A phenylalanine stands in a surface loop of a DUF551 domain-containing protein from Methylobacteriaceae. It is the only aromatic residue in a site made almost entirely of loops, where aliphatic side chains mingle with polar and charged ones. This protein is the target, and the binder is an antibody Fv.

Target sequence: MDPCCEWHPIHTAPCDGTAVLVFHPAWDMMKVGICFDKSCAWQQPCGDQLQTPKYWTVLPSLPIEEQCDAT

Starting design: VH: QVQLQHSGGGLEQPGGSLRISCAASGFTFYLYAMSWVRQAPGKGLQWVSTIYIYLGVSHYADSVRGRFTVSRDTSKNMVYLQMNSLRVEDTALYYCVKNGGDSEFWGQGTLVTVSS VL: DIQMTQSPATLSVSPGETVTLSCRASQSIGSQLAWYRHKAGQAPMILVSGASDRASGAPARFSGSGYGTEFTLTITSLQSEDFAVYYCLQYYGAPRTFGQGTKVEVK

Co-folded model of the target and the binder:
């Protein structure tokens, strides 16, 4: 089972702050997008508002490797 | 069930440093943004910083930018706030927050006191 | 940063009354506005998101409205737990910013 291989219509996306991968055919690249409420307003983590995407999919699991924080 | 467990906090002098921590459980940590919100004595709520766990992108209130660093450890489901160059006005109760509309969740807070 | 201005600063009312709180943004934030109730000794509780969407844990007596720069929270039939401080929060721009709060106190 690999849910990260399917694109879904944007109206099915979570609007609860779950980060997802989003795409619009007019864009040069996919983006991480977030919707926090039922207003269907989309943001990037950098703080920019997004044109409403057309599709979304789940973000991949983090890579299997150790991650170190700078302290 | 979502849980946010605070640790750290305490007393420090102006110019000093302190790190406060938040342990997260009960949700898929890397999918969410986490924030620090503080309330100084007799003051309102202030949004201090946010980190988007997956990408590590961070934002800061103007009053703390350059002095505070928010970070995370995805292997331990931890969020940290490193507070450097502390000022008296940084004295506050600091809340750890899982962002997300209806799924938003707040920890109980930890007290940071900055005084001579 | 986007500034949020709440009014009134303090409201003295009796249990059972209906009150309306106001929040103004320094620029349009669309509907990306939340309301919180903050009782002393507890973490803040989200009441409304998206300007008008009541949070699932929030009592039905809370309702929000507004778009752009002007927003209101209405509390019908105030209960004892509603004597608290209320905050609006914009999440349109980074950083997120709260209003300064409205204290609702018993007359």
């Amino acid at each position: 089972m690999d849910p990260c291989c399917e694109w879904h219509p944007i109206h099915t996306a979570p609007c609860d702050g779950t980060a997802v991968l989003v795409f619009h055919p007019a864009w040069d690249m996919m983006k991480v997008g977030i919707c926090f409420d039922k207003s269907c307003a989309w943001q990037q983590p950098c703080g920019d508002q997004l044109q409403t995407p057309k599709y979304w999919t789940v973000l991949p699991s983090l890579p299997i490797e150790e991650q170190c924080d700078a302290t | 069930q979502v849980q946010l467990q605070h640790s750290g906090g305490g007393l420090e002098q102006p110019g000093g440093s302190l790190r406060i921590s938040c342990a997260a459980s009960g949700f898929t940590f890397y999918l969410y943004a986490m924030s620090w919100v503080r309330q100084a004595p007799g003051k309102g709520l202030q949004w201090v910083s946010t980190i988007y766990i997956y990408l590590g992108v961070s934002h800061y209130a103007d009053s703390v930018r350059g002095r505070f660093t928010v970070s995370r450890d995805t292997s331990k489901n931890m969020v940290y706030l490193q507070m450097n160059s502390l000022r008296v006005e940084d004295t506050a109760l600091y809340y750890c927050v899982k962002n997300g509309g209806d799924s938003e969740f707040w920890g109980q807070g930890t007290l940071v006191t900055v005084s001579s | 940063d986007i500034q949020m201005t709440q009014s009134p600063a303090t409201l003295s009312v009796s249990p059972g009354e209906t009150v309306t709180l106001s929040c103004r943004a320094s620029q349009s934030i669309g509907s990306q506005l939340a309301w919180y109730r903050h009782k002393a000794g507890q973490a803040p509780m989200i009441l409304v998101s998206g300007a008008s969407d009541r949070a699932s844990g929030a009592p039905a007596r809370f309702s929000g409205s507004g778009y752009g720069t002007e927003f209101t929270l209405t509390i019908t039939s105030l209960q004892s737990e509603d004597f608290a401080v209320y905050y609006c929060l914009q999440y349109y721009g980074a950083p997120r910013t709260f209003g300064q709060g409205t204290k609702v106190e018993v007359k």

Every structure and binding outcome here comes from prediction, and none from measurement. Each trial alters the reference, meaning the best design so far, and is compared with it. Numbering runs sequentially along each chain and follows no antibody scheme. Binder residues are marked heavy-chain or light-chain, and unmarked residues belong to the target.

## Trial 1: light-chain Q32→Y

Light-chain Q32→Y weakens predicted binding. The glutamine, in CDR-L1, rests against target A41, whereas the tyrosine variant cannot be placed on the target with confidence. A rigid ring may be too bulky for a space that suits a slender, flexible amide.

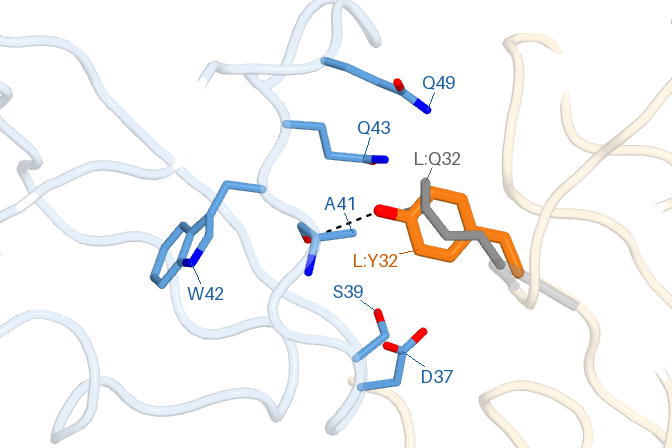
Light-chain Q32→Y, with the old side chain in gray, the new one in orange, and target residues including A41, Q43 and Q49 in blue. The close-ups each come from a single predicted structure, whose polar contacts are dashed; the description keeps to bonds found in a majority of the models.

## Trial 2: heavy-chain L31→G

Under heavy-chain L31→G, modelled binding to the target is worse. This CDR-H1 leucine lies against T18 and L59 while its backbone hydrogen-bonds to the backbone of A19. No reliable arrangement emerges for the variant. Glycine removes the nonpolar side chain and probably also loosens the backbone that makes the hydrogen bond.

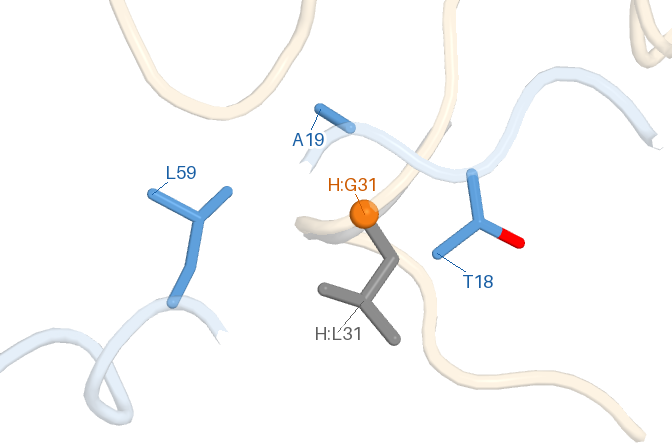
Heavy-chain L31→G beside target T18, A19 and L59.

## Trial 3: heavy-chain Y52→D

The heavy-chain Y52→D variant is judged about equivalent to the reference in predicted binding. The CDR-H2 tyrosine touches I34 and P45, and the shorter aspartate reaches only P45. Nearby, heavy-chain L55 loses contact with P45 and heavy-chain H59 loses its hydrogen bond to that residue's backbone, while heavy-chain V57 gains contact with C46. The loop appears to settle into a different but comparable fit. The substitution is not kept.

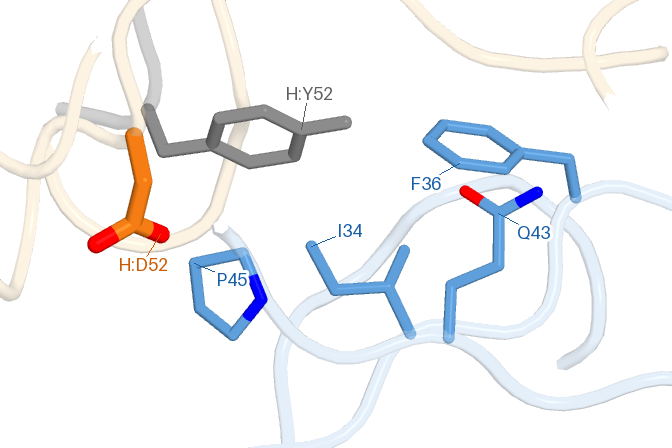
Heavy-chain Y52→D with target I34, F36, Q43 and P45.

## Trial 4: heavy-chain G101→L and light-chain Y91→N

Set against the reference, the variant with heavy-chain G101→L and light-chain Y91→N ranks lower for predicted binding. The glycine, in CDR-H3, only grazes D16 and F36. The tyrosine, in CDR-L3, lies against F36 and D37, hydrogen-bonds to D37, and bonds through its backbone to Q43.

The variant's contacts are too uncertain to describe. Leucine could crowd the target loop, and asparagine could leave F36 without an aromatic partner, but the two effects cannot be separated.

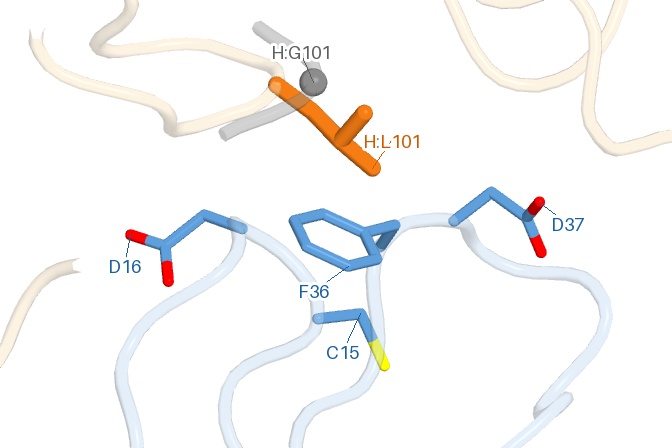
Heavy-chain G101→L near target C15, D16, F36 and D37.

## Trial 5: heavy-chain Y52→F

Heavy-chain Y52→F is predicted to weaken binding. Phenylalanine keeps the ring of the tyrosine that meets I34 and P45, yet the variant finds no dependable position on the target. Since aspartate is tolerated here, a polar group may matter more than a ring. The contacts do not explain the result, however, as they show no hydrogen bond from the tyrosine to the target.

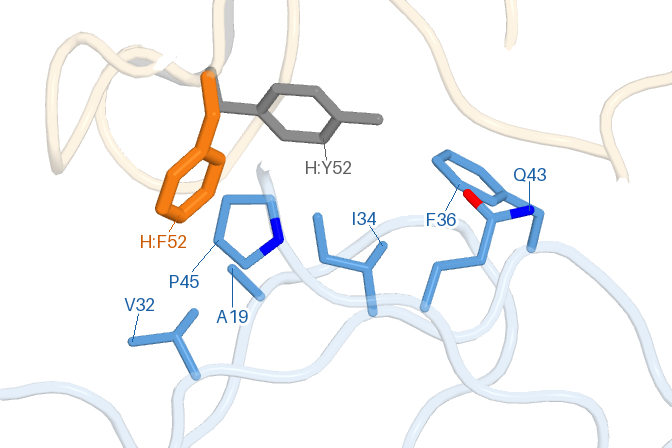
Heavy-chain Y52→F among target residues including I34, F36 and P45.

## Trial 6: light-chain Y92→H

With light-chain Y92→H, computed binding is essentially unaffected. At this CDR-L3 position, both residues lean on Q49 and hydrogen-bond to it through their backbone. Such a bond needs no particular side chain, and the smaller ring seems to supply enough surface. The starting design remains the reference.

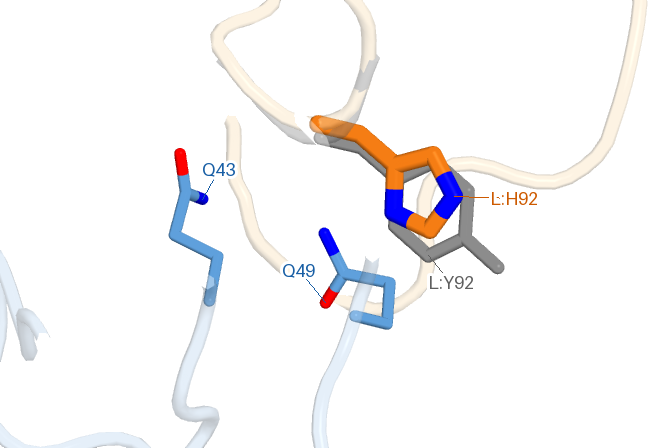
Light-chain Y92→H next to target Q43 and Q49.

## Trial 7: heavy-chain Y32→I

The heavy-chain Y32→I variant is judged worse than the reference in predicted binding. The CDR-H1 tyrosine covers G17 and T18 and hydrogen-bonds to T18. With isoleucine, the modelled complex is poorly defined. A branched hydrocarbon offers neither a flat face nor a polar group, and this stretch of the target may favor either.

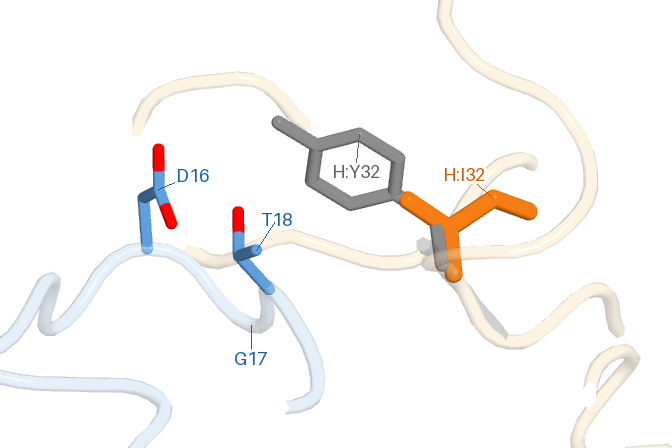
Heavy-chain Y32→I beside target D16, G17 and T18.

## Trial 8: heavy-chain Y32→H and light-chain D53→N

Compared with the reference, the variant carrying heavy-chain Y32→H and light-chain D53→N ranks higher for predicted binding. Histidine stays against T18, though in this model it gives up the hydrogen bond and the contact with G17. In CDR-L2, the aspartate rests on K38, while its replacement merely brushes D37, K38 and S39. Elsewhere, heavy-chain Y52 gains contact with F36.

Histidine preserves a flat, polar ring, and asparagine removes a negative charge near D37. Either could help, but the direct contacts thin out at both positions, and neither substitution can be credited alone. Both pass into the new reference.

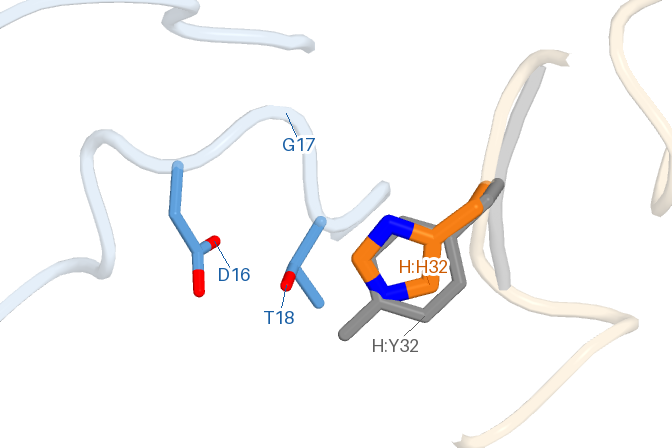
Heavy-chain Y32→H with target D16, G17 and T18.

## Trial 9: light-chain Q32→Y

Light-chain Q32→Y greatly weakens the predicted binding of the new reference. The glutamine now hydrogen-bonds to Q49 as well as touching A41, and tyrosine again leaves the antibody without a convincing placement. The same direction in two backgrounds supports the inference that a large ring fits badly here.

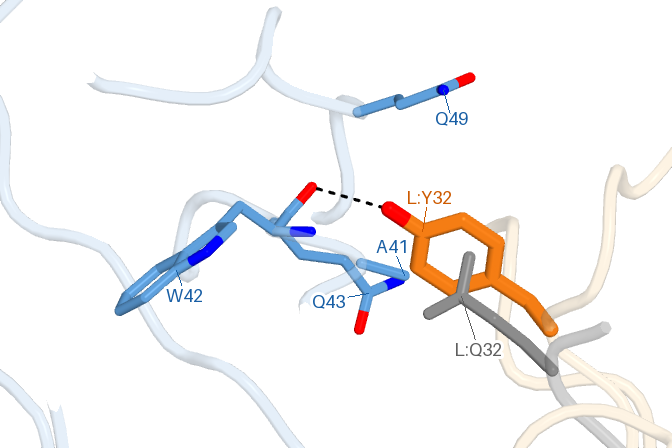
Light-chain Q32→Y near target A41, W42, Q43 and Q49.

## Trial 10: light-chain R96→W

Under light-chain R96→W, predicted binding to the target is better. The CDR-L3 arginine scarcely reaches F36, whereas tryptophan sits against it, and heavy-chain A33 comes into contact with F36 too. The broad indole probably suits the phenyl ring better than a flexible, charged side chain does, helping the two chains enclose it. The tryptophan is carried forward.

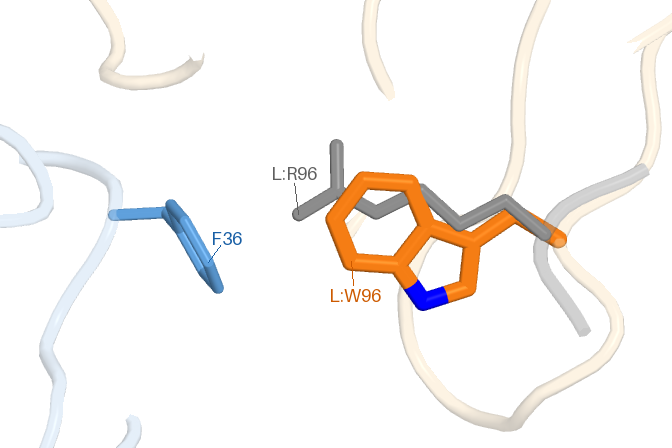
Light-chain R96→W and target F36.

## Trial 11: light-chain Y92→H

The light-chain Y92→H variant is judged roughly equal to the updated reference in computed binding. The contact with Q49 and the backbone hydrogen bond to it both persist. The new tryptophan in the same loop does not seem to make this position more selective, and the tyrosine stays.

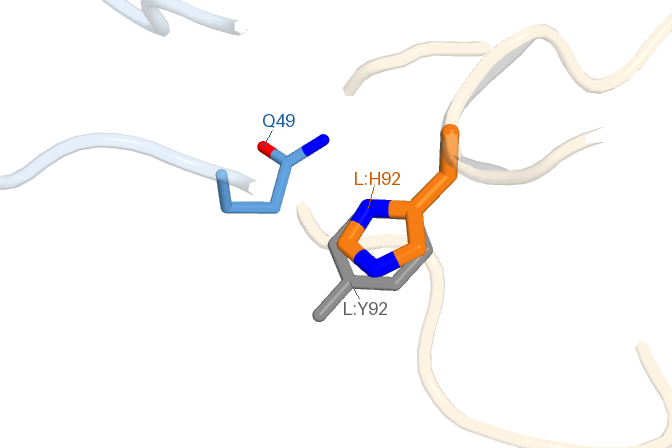
Light-chain Y92→H beside target Q49.

## Trial 12: light-chain S31→R and W96→R

Benchmarked against the reference, the variant with light-chain S31→R and light-chain W96→R ranks lower for predicted binding. In CDR-L1, the serine's hydrogen bond to S39 gives way to simple contact by arginine. In CDR-L3, the restored arginine hardly meets F36, and heavy-chain A33 loses its contact with that ring.

This reverses the structural gain of trial 10, so removing the tryptophan is a likely cause, although the serine's share is unknown. Neither substitution is kept.

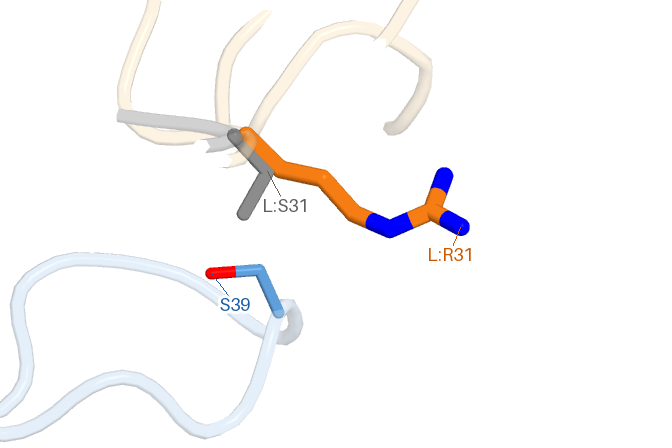
Light-chain S31→R next to target S39.

## Trial 13: light-chain P95→S

Light-chain P95→S improves predicted binding. Neither proline nor serine at this CDR-L3 position makes lasting contact with the target, and the hydrogen bonds to Q49 from light-chain Q32 and the backbone of light-chain Y92 disappear. The contacts therefore do not account for the gain. Releasing proline's backbone constraint might let the loop settle more comfortably around the adjacent tryptophan. The serine joins the reference.

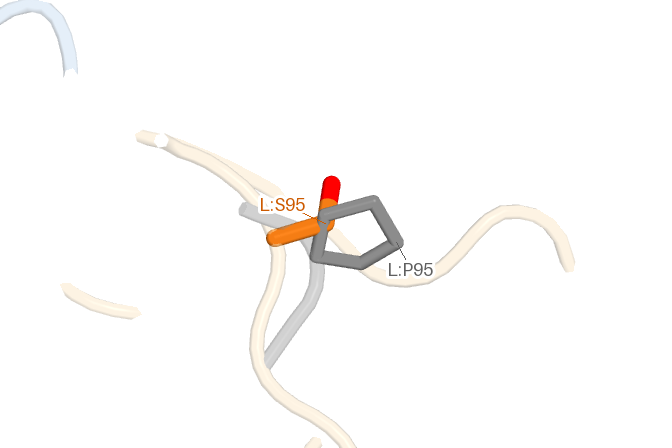
Light-chain P95→S, with no target residue near enough to be drawn.

## Trial 14: light-chain G50→L

With light-chain G50→L, modelled binding is far worse. The CDR-L2 glycine lies just within reach of D37 and S39, and the leucine variant yields no trustworthy complex. Glycine's slight contact may understate its role, since the lack of a side chain probably lets this polar target loop approach.

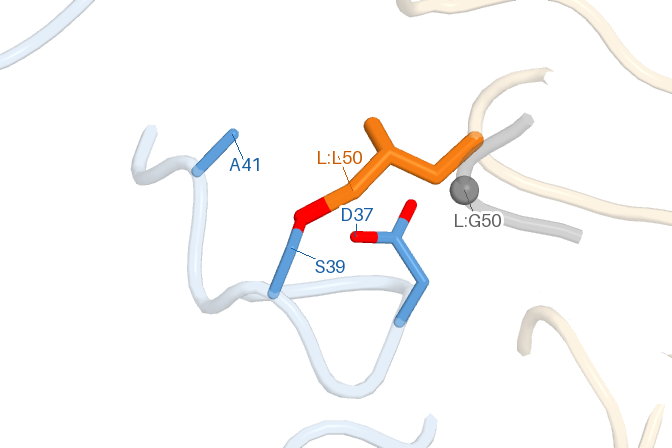
Light-chain G50→L near target D37, S39 and A41.

## Trial 15: light-chain Y92→H

The light-chain Y92→H variant is judged about level with the reference in predicted binding. Either ring lies against Q49, now without the backbone hydrogen bond. Light-chain Q32 regains its own hydrogen bond to Q49 with no evident benefit, which suggests that this bond contributes little. The reference is unchanged.

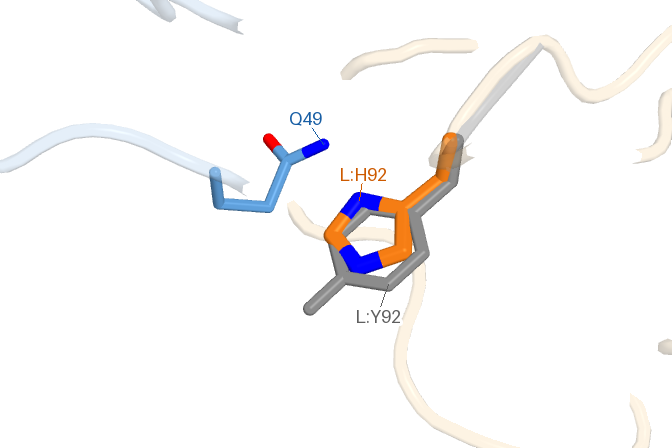
Light-chain Y92→H with target Q49.

## The resulting design

The best design carries heavy-chain Y32→H together with light-chain D53→N, P95→S and R96→W. It ranks far above the starting design in predicted binding, and its interface is modelled with moderate confidence.

Final design: VH: QVQLQHSGGGLEQPGGSLRISCAASGFTFYLHAMSWVRQAPGKGLQWVSTIYIYLGVSHYADSVRGRFTVSRDTSKNMVYLQMNSLRVEDTALYYCVKNGGDSEFWGQGTLVTVSS VL: DIQMTQSPATLSVSPGETVTLSCRASQSIGSQLAWYRHKAGQAPMILVSGASNRASGAPARFSGSGYGTEFTLTITSLQSEDFAVYYCLQYYGASWTFGQGTKVEVK

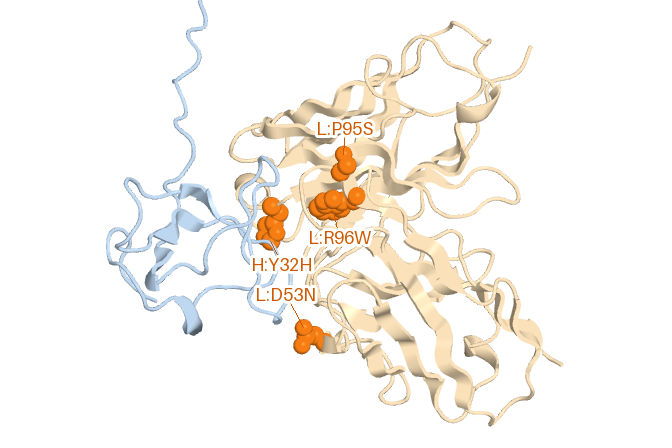
The whole final complex, with the target in pale blue, the binder in pale orange, and the side chains that differ from the start as orange spheres.

## What the target wants

The predictions favor a binder that surrounds F36. Light-chain Y91 and W96 and heavy-chain A33, Y52 and N99 all meet it in the final model, while heavy-chain G101 hydrogen-bonds to it backbone to backbone. The clearest evidence is for tryptophan at light-chain position 96. Serine is preferred to proline just before it, for reasons that remain uncertain.

The polar residues following F36 have polar partners. Light-chain Y91 hydrogen-bonds to D37, heavy-chain D102 forms a salt bridge with K38, and light-chain S31 hydrogen-bonds to S39, although none of these is tested alone. Near T18, the predictions favor keeping leucine at heavy-chain position 31 and a polar ring at heavy-chain position 32, where histidine hydrogen-bonds to T18 in the final model. That histidine's advantage is seen only together with light-chain N53. Heavy-chain Y30 and Y54 cover the stretch from L59 to L62, but are never varied.

There is some latitude at light-chain position 92, which takes tyrosine or histidine, and at heavy-chain position 52, which takes tyrosine or aspartate but fares worse with phenylalanine. The predictions disfavor glycine at heavy-chain position 31, isoleucine at heavy-chain position 32, and the pairing of heavy-chain L101 with light-chain N91. They weigh most heavily against added bulk at light-chain Q32 and G50, where the target loop from D37 to A41 appears to need room.